Interviewer: An aspartate in a loop of Xenopus laevis beta-2-microglobulin takes hydrogen bonds from both chains of our starting antibody Fv.

The target sequence is ESNISPPVVKVYTAEPVDFGKTNEVICYVYNYHPPRLEMRLEKNGVEIPDCKQTDPSFQHNWKYYTTKSTHVHIDKGDKVECVVSHNGNPSKKYRLDIF

The starting design is VH: QVQLVQSGAEVKKPGASVKVSCKASGYNFRLYQINWMRQAPGQGLEWMGWIIPILGLTTYADKFQGRVTFTLDTSISTAYMELSRLRSDDTAVYYCARLDPFTNQRNLDYWGQGTLVTVSS VL: DVVMTQSPLSLPVTLGQPASISCRSSQSLVNWSGNNLLHWYLQKPGQSPQLLIYLASNRFSGVPDRFSGSGSGTDFTLKISRVEAEDVGVYYCMQTGQFPPTFGQGTKLEIK

A model of the two together, with the target as the first chain:
């Protein structure tokens, strides 16, 4: 019987944020077990469609990693979040730090 | 065009350390995983581990845990592999290769040219 | 660790004839999306490995169509419909479905 390992979530942009421009937003979720995980990217509380998400992949010691990414137009005041639910637990929101 | 260029051949004595560099160009170095492999003379390929630059996260194959260290210098898009306490059976060609973590393909699409490390007394 | 077993280990072939290389894994390589996480590489003499086939059956960019891959689960095959002189080298299968990634022993293809 395996111990549950909660995910570590990092939210990044591929390039430094430059308001008024499109950037690639990446949600990197790792260190989790079991591999039962749901995730979405949101802008201003609205799910961003057509994101690219990978299957869970082995990291080490039966822990998994998953990425979800998309291109997002980011203006001043926008809120970009990665929403993650692990192993059927209530989801948690992780915000991209724009400042 | 994606390119990985490795440092030159090294000759080392048992007990020494070696540090091999892998300089990347033609893509955003921070975002892609770098894997390290080796190939002893006349032998097959052996996976040594990987590093994920954007996270600073390293994973080592169990065989090399405690002897190998992966590091980065992101300012020059370069990954490093250091292997310590060298033995004669560490004589091999060492390779770096790139993996795109943002797809389900999970293959090593571009490889460095290889670095021969010879360990002899 | 997942053991990858290739056969044959040595493959002498007459120019223009077909060649076939088998790769068997000790565990299924099918992932959550139904993809087979099995890849084929060619290491030509004096060169680094180069990707030929990914996800069991997809040719990498620039790979001639005489190369094809097939199989699923634990049994995989690389075929060359008509061997050319430039195909000489060692062929490796590699799995990335389970930690750690592992390679087959290699199949040395030679022109006889």
């Amino acid at each position: 019987e395996s111990n549950i390992s909660p995910p570590v979530v990092k939210v990044y942009t591929a390039e430094p944020v430059d308001f008024g421009k499109t950037n690639e937003v990446i949600c990197y979720v790792y260190n989790y077990h079991p591999p039962r995980l749901e995730m979405r990217l949101e802008k201003n509380g609205v799910e961003i469609p057509d994101c690219k998400q990978t299957d869970p992949s082995f990291q080490h010691n039966w822990k998994y990693y998953t990425t979800k990414s998309t291109h997002v137009h980011i203006d001043k005041g926008d809120k970009v979040e990665c929403v993650v639910s692990h192993n059927g637990n209530p989801s948690k929101k992780y915000r991209l730090d724009i400042f | 065009q994606v390119q990985l260029v490795q440092s030159g051949a090294e000759v080392k004595k048992p007990g020494a350390s070696v540090k091999v560099s892998c300089k990347a160009s033609g893509y955003n170095f921070r975002l892609y995983q770098i894997n390290w492999m080796r190939q002893a003379p006349g032998q097959g390929l052996e996976w040594m581990g990987w590093i994920i630059p954007i996270l600073g996260l390293t994973t080592y194959a169990d065989k090399f845990q405690g002897r190998v260290t992966f590091t980065l210098d992101t300012s020059i898009s370069t990954a490093y592999m250091e292997l310590s306490r060298l033995r004669s059976d560490d004589t091999a060609v060492y390779y770096c290769a790139r993996l795109d973590p943002f797809t389900n393909q999970r293959n090593l699409d571009y490889w460095g040219q290889g670095t021969l490390v010879t360990v002899s007394s | 660790d997942v053991v990858m077993t290739q056969s044959p280990l040595s493959l002498p072939v007459t120019l223009g004839q077909p060649a076939s290389i088998s790769c068997r894994s000790s565990q299924s390589l099918v992932n959550w999306s139904g993809n087979n996480l099995l890849h084929w590489y060619l290491q030509k003499p004096g060169q680094s490995p180069q990707l030929l086939i990914y996800l069991a059956s997809n040719r990498f960019s620039g790979v001639p169509d005489r190369f094809s891959g097939s199989g699923s689960g634990t049994d995989f095959t690389l075929k060359i419909s008509r061997v050319e002189a430039e195909d000489v080298g060692v062929y490796y299968c590699m799995q990335t479905g389970q930690f750690p990634p592992t390679f087959g022993q290699g199949t040395k293809l030679e022109i006889k």

How should we read this interface?

Designer: That aspartate is D55, and the site extends from it across several strands rich in aromatic residues. All structures and outcomes here are computed, and none has been checked by experiment. Binder residues carry HC or LC, for heavy or light chain, and unprefixed residues are the target's. Numbering runs sequentially along each chain, without an antibody scheme. Each mutant is made from and compared with the baseline, the best design so far.

Interviewer: HC I52, in CDR-H2, rests against the target's Y28. What does HC I52W do?

Designer: It ranks slightly worse. The tryptophan reaches Y65 as well as Y28, but HC L55 loses K10 and Y28. The large ring may gain its contact at a neighbor's expense.

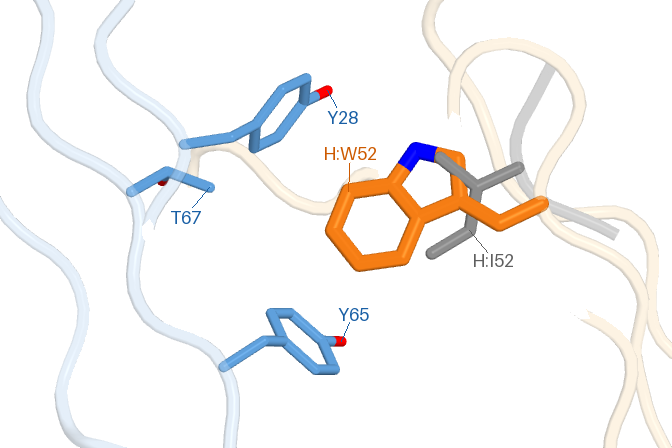
HC I52W beside Y28, Y65 and T67, with the old side chain gray, the new one orange and target residues blue. The close-ups each come from a single predicted structure, whose polar contacts are dashed; only those that persist from model to model count as bonds in the text.

Interviewer: And HC I52L, at the same contact with Y28?

Designer: Predicted binding is essentially unchanged, so the isoleucine stays. Leucine also meets Y28, and the two similarly sized hydrocarbons seem to do much the same job.

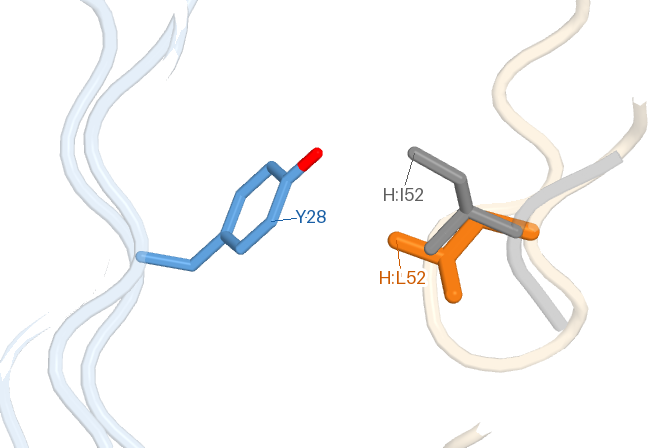
HC I52L beside the target's Y28.

Interviewer: In the same loop, HC L55 lies against K10, Y28 and Y30. How does HC L55T fare?

Designer: The calculation strongly disfavors it, and no reliable bound arrangement emerges. Threonine is shorter and more polar, so it probably cannot cover two tyrosine rings and the lysine's hydrocarbon stem.

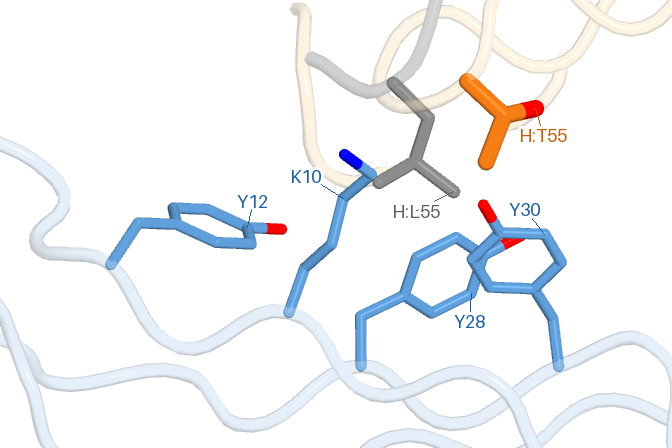
HC L55T with the target's K10, Y12, Y28 and Y30.

Interviewer: HC N28 in CDR-H1 hydrogen-bonds to E15, while LC W32 in CDR-L1 covers P35, D55 and P56. What about HC N28R with LC W32F?

Designer: Predicted binding is greatly improved, and both edits enter the baseline. The arginine forms salt bridges with E15 and E24, and the phenylalanine keeps the tryptophan's partners while adding Y64. Positive charge suits the acidic pair, and a smaller ring may sit better among the prolines, but the credit cannot be divided.

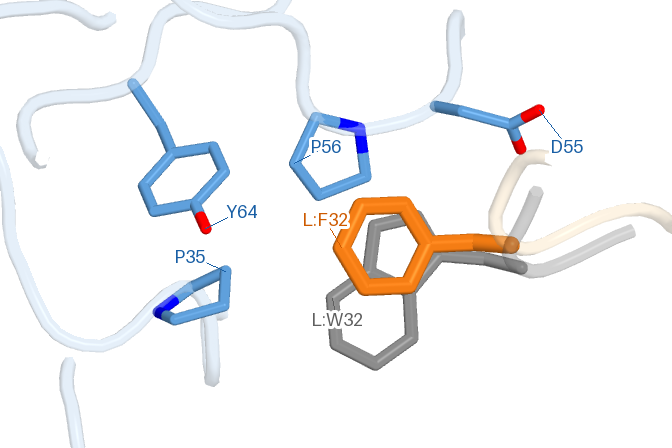
LC W32F with the target's P35, D55, P56 and Y64.

Interviewer: LC F32Y adds a hydroxyl to the ring touching P35, D55, P56 and Y64. What follows?

Designer: It is expected to hurt. The tyrosine retains only P56, and HC N104 loses a hydrogen bond to D55. The hydroxyl likely needs room or a polar partner that this spot doesn't offer, displacing the ring.

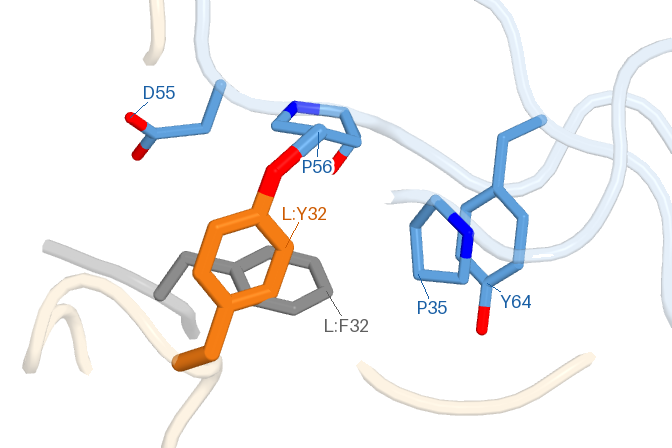
LC F32Y with the target's P35, D55, P56 and Y64.

Interviewer: HC L99, in CDR-H3, only grazes Y65. Does HC L99M change anything?

Designer: It ranks about level and isn't kept. Methionine finds no lasting contact with the target, suggesting that this position contributes little directly.

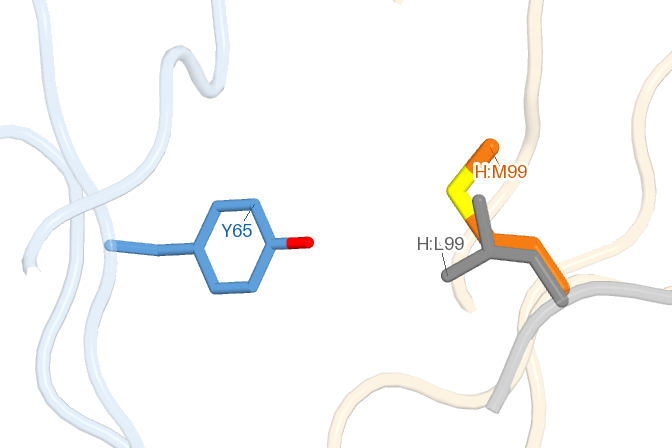
HC L99M near the target's Y65.

Interviewer: In CDR-H2, HC I54 touches Y12, and HC T59 touches H60 while hydrogen-bonding to the backbone of the target's Q59. What about HC I54Y plus HC T59L?

Designer: That mutant ranks far worse. The tyrosine still meets Y12, and the leucine lies against Q59 and H60, but its side chain cannot make the hydrogen bond. CDR-H1 also loses links to E15 and T13. Added bulk may shift the heavy chain, though either edit could be responsible.

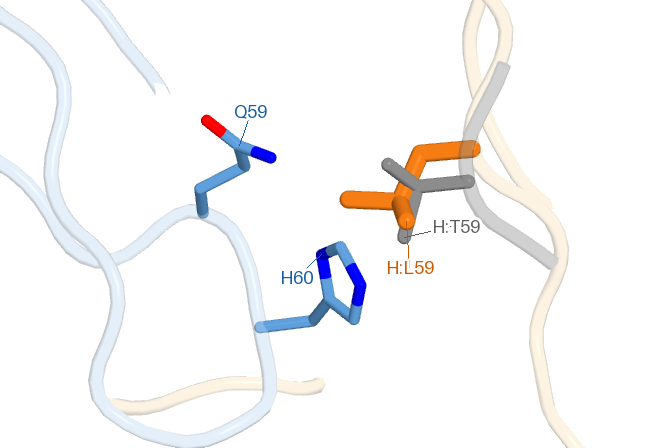
HC T59L with the target's Q59 and H60.

Interviewer: HC R28 pairs with E15 and E24, and LC Q98 in CDR-L3 just brushes F58. Suppose we combine HC R28W and LC Q98L?

Designer: Predicted binding is reduced. The tryptophan settles against A14 and E15, and the leucine against F58, but the salt bridges disappear, as do the bonds from HC R30 to the target backbone. Losing the charge is a plausible cause, although the pair doesn't isolate it.

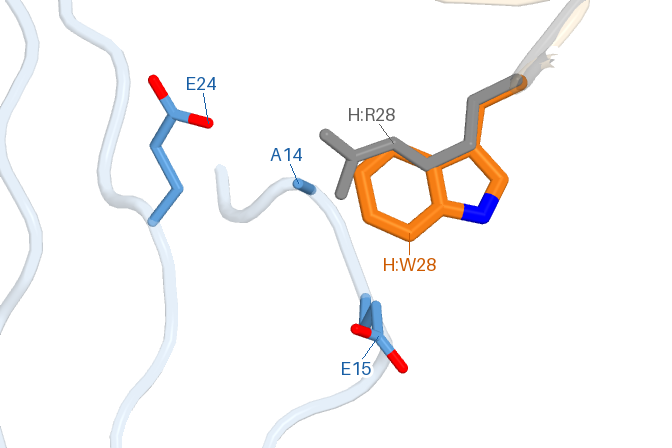
HC R28W with the target's A14, E15 and E24.

Interviewer: LC S33 hydrogen-bonds to D55, and LC F99 lies along F58, Q59, H60 and N61. How do LC S33N and LC F99G do together?

Designer: They are predicted to impair binding. The asparagine still bonds to D55, whereas the glycine hardly reaches even F58. I suspect the missing ring, which leaves that stretch poorly covered, but both edits may contribute.

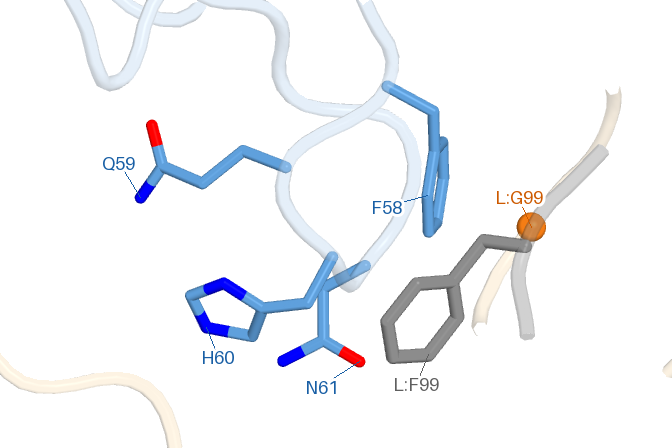
LC F99G with the target's F58, Q59, H60 and N61.

Interviewer: Back at HC T59, which meets H60 and bonds to the Q59 backbone, what does HC T59H do alone?

Designer: The calculation disfavors it. Histidine touches both residues and makes its own hydrogen bond to Q59, yet LC F99 loses F58 and LC F32 loses D55. The larger side chain may disturb how the light chain sits.

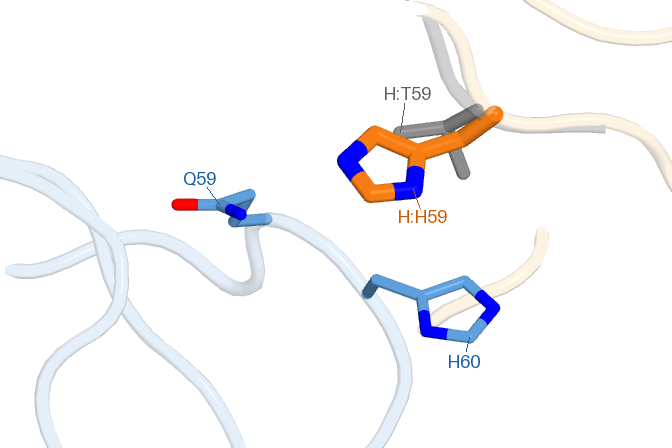
HC T59H with the target's Q59 and H60.

Interviewer: In CDR-H3, the backbone of HC P101 bonds to T67. HC N104 touches T54 and D55, hydrogen-bonding to both the backbone and side chain of D55. What happens with HC P101L and HC N104T?

Designer: Predicted binding is sharply reduced, with no dependable model of the complex to inspect. Removing proline may loosen the loop, and threonine may lack the reach of asparagine's amide. These effects can't be separated here.

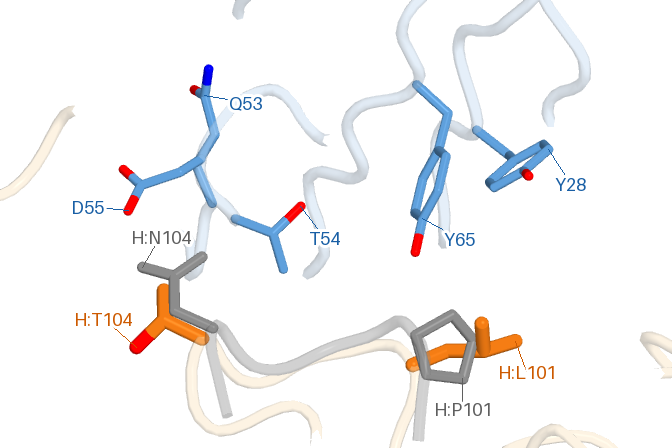
HC N104T and HC P101L with the target's Y28, Q53, T54, D55 and Y65.

Interviewer: What about LC Q98I, where the glutamine skims F58?

Designer: The calculation has no real preference, so the baseline stands. Isoleucine also only skims F58, as might be expected at the edge of an interface.

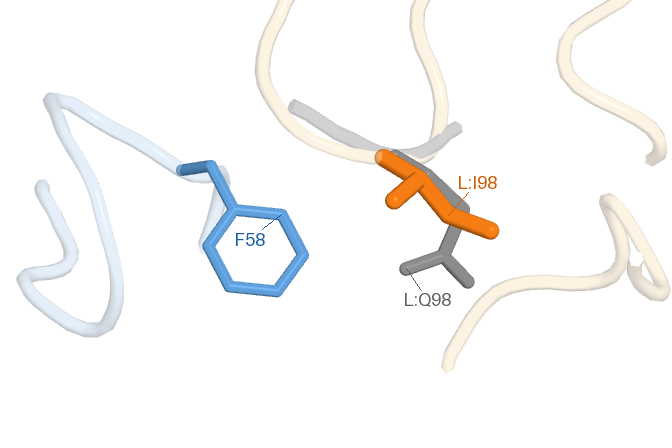
LC Q98I near the target's F58.

Interviewer: HC N104H replaces the amide that sits against T54 and bonds to D55. How does it rank?

Designer: Far worse. Histidine still touches T54 and bonds to the backbones of Q53 and D55, but it misses the D55 side chain. HC W50, HC L57 and HC T59 also lose contacts with Q59. Asparagine's size and geometry probably let it engage both parts of D55 without moving the rest of the binder.

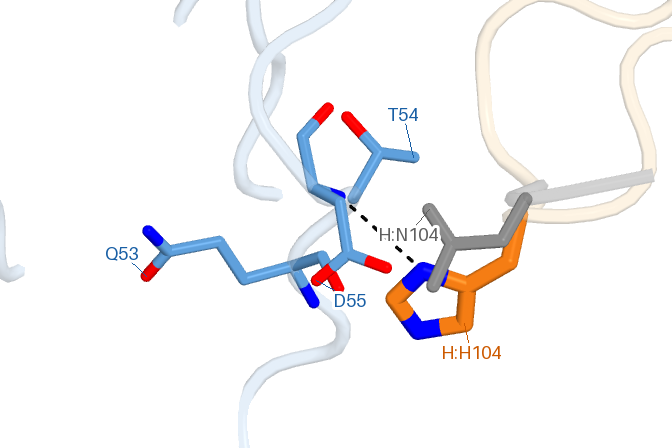
HC N104H with the target's Q53, T54 and D55.

Interviewer: HC W50, in CDR-H2, leans on Q59 and Y65. What is the effect of HC W50T?

Designer: Predicted binding is about the same, and the edit isn't carried forward. Threonine makes no consistent target contact, so the tryptophan's contacts apparently matter less than its size would suggest.

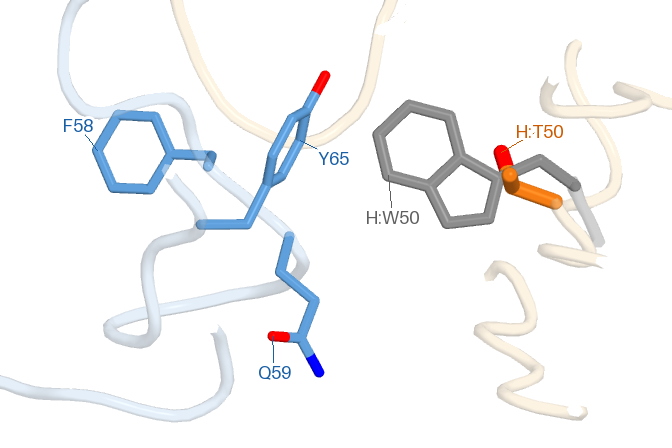
HC W50T with the target's F58, Q59 and Y65.

Interviewer: HC T103 scarcely reaches T54, while LC F99 spans F58 through N61. What about HC T103S with LC F99H?

Designer: The pair is expected neither to help nor to hurt, and the baseline stays. Serine remains marginal at T54. Histidine keeps a ring against F58 and hydrogen-bonds to H60 and the Q59 backbone, which may compensate for reduced packing.

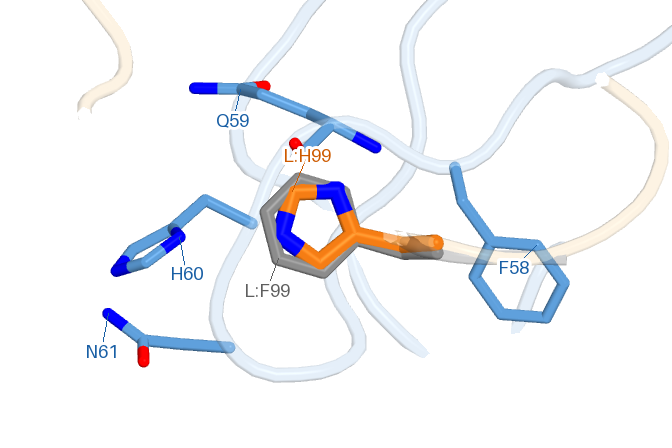
LC F99H with the target's F58, Q59, H60 and N61.

Interviewer: HC I52 still rests on Y28. How does HC I52L fare on the present baseline?

Designer: It ranks slightly better and is kept. Leucine holds Y28, HC L57 trades Q59 for Y28, and HC P101 loses its bond to T67. Packing around Y28 may be a little closer, but the same edit is neutral in the starting design, so any preference is small.

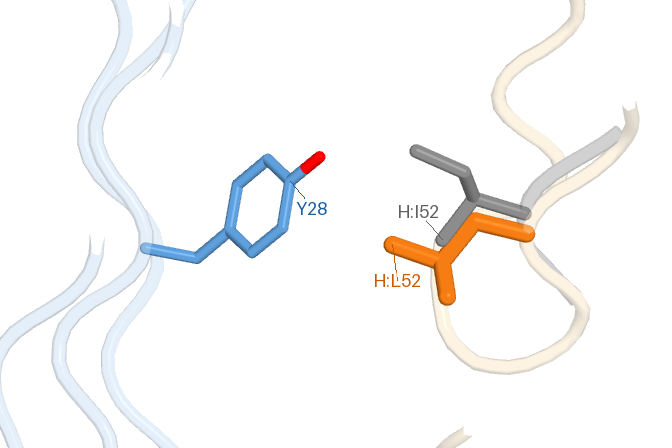
HC I52L beside the target's Y28.

Interviewer: Take HC N104Y with LC F32L. The asparagine holds T54 and D55, and the phenylalanine covers P35, D55, P56 and Y64. What is predicted?

Designer: The pair is expected to hurt badly, and the binder has no trustworthy placement. Tyrosine may be too large beside D55, consistent with the histidine result, though losing the light-chain ring could also matter.

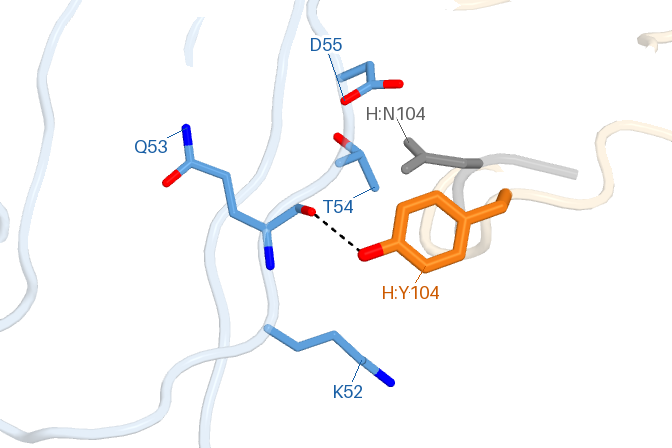
HC N104Y with the target's K52, Q53, T54 and D55.

Interviewer: HC F102, in CDR-H3, sits on I26 and T67. What does HC F102L do?

Designer: The calculation favors it, and it joins the baseline. Leucine keeps both contacts, and the backbone bond from HC P101 to T67 returns. A smaller hydrophobic side chain may let the loop lie more comfortably against these strands.

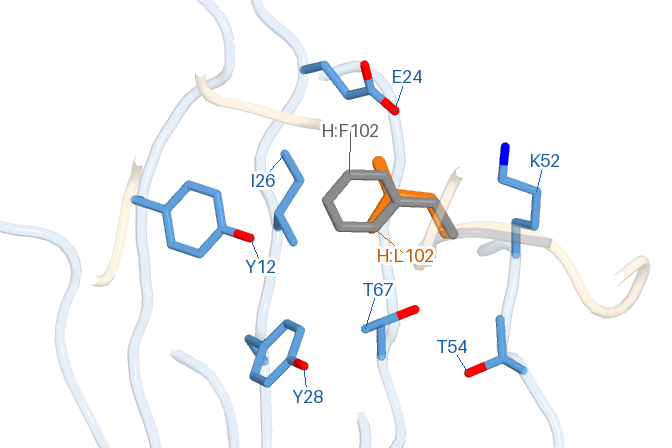
HC F102L with target residues including I26, Y28 and T67.

Interviewer: HC R30, in CDR-H1, hydrogen-bonds to the backbones of T13 and A14. How about HC R30H?

Designer: It ranks about the same, so the arginine stays. Histidine keeps only the A14 bond, and HC R28 loses its salt bridge to E24. Other contacts come and go without clearly explaining the tie.

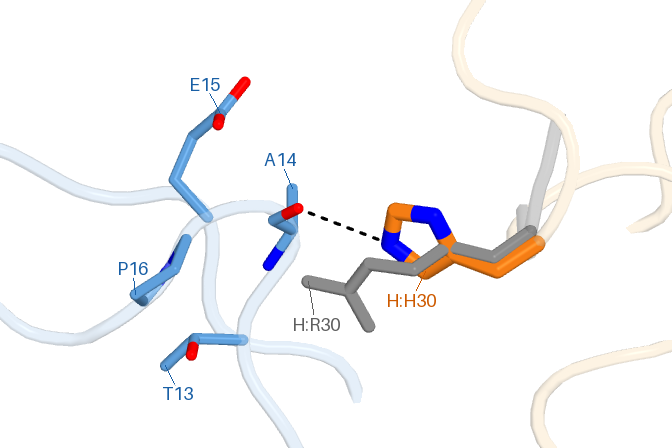
HC R30H with the target's T13, A14, E15 and P16.

Interviewer: Which design ranks best overall?

Designer: The one carrying HC N28R, HC I52L, HC F102L and LC W32F. It ranks far better than the start, and its interface is predicted with confidence.

Its sequence is VH: QVQLVQSGAEVKKPGASVKVSCKASGYRFRLYQINWMRQAPGQGLEWMGWILPILGLTTYADKFQGRVTFTLDTSISTAYMELSRLRSDDTAVYYCARLDPLTNQRNLDYWGQGTLVTVSS VL: DVVMTQSPLSLPVTLGQPASISCRSSQSLVNFSGNNLLHWYLQKPGQSPQLLIYLASNRFSGVPDRFSGSGSGTDFTLKISRVEAEDVGVYYCMQTGQFPPTFGQGTKLEIK

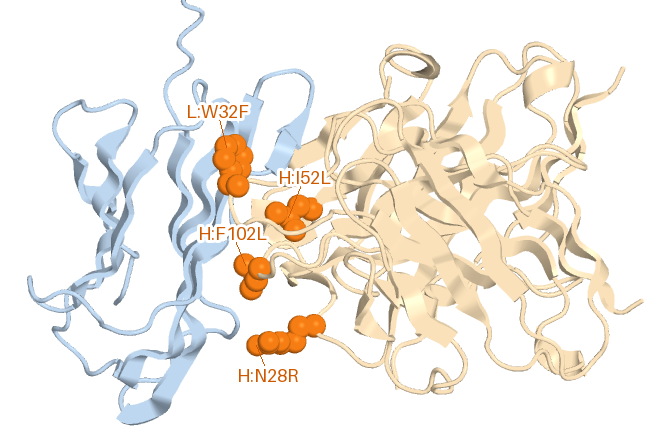
The whole final complex, with the target pale blue, the binder pale orange and side chains that differ from the start as orange spheres.

Interviewer: So what does this target want from a binder?

Designer: Around D55, the predictions favor compact hydrogen-bonding groups, especially asparagine at HC 104, with LC N31 and LC S33 bonding alongside. Next to them, phenylalanine at LC 32 is preferred to tyrosine against the prolines and Y64. Near E15 and E24 they point to arginine at HC 28, though that evidence comes only from paired edits.

On the strands bearing I26, Y28 and Y30, they favor medium-sized hydrophobic side chains: leucine at HC 55 and HC 102 and, marginally, at HC 52. Along F58 to N61, they favor the small threonine at HC 59 and apparently a ring at LC 99, either phenylalanine or histidine. HC 30, HC 50, HC 99 and LC 98 each tolerate a substitution without benefit.

The predictions argue against a short polar residue at HC 55, against replacing HC N104, and against extra bulk at HC 52 or HC 59. A larger side chain can add a contact of its own while costing the interface others.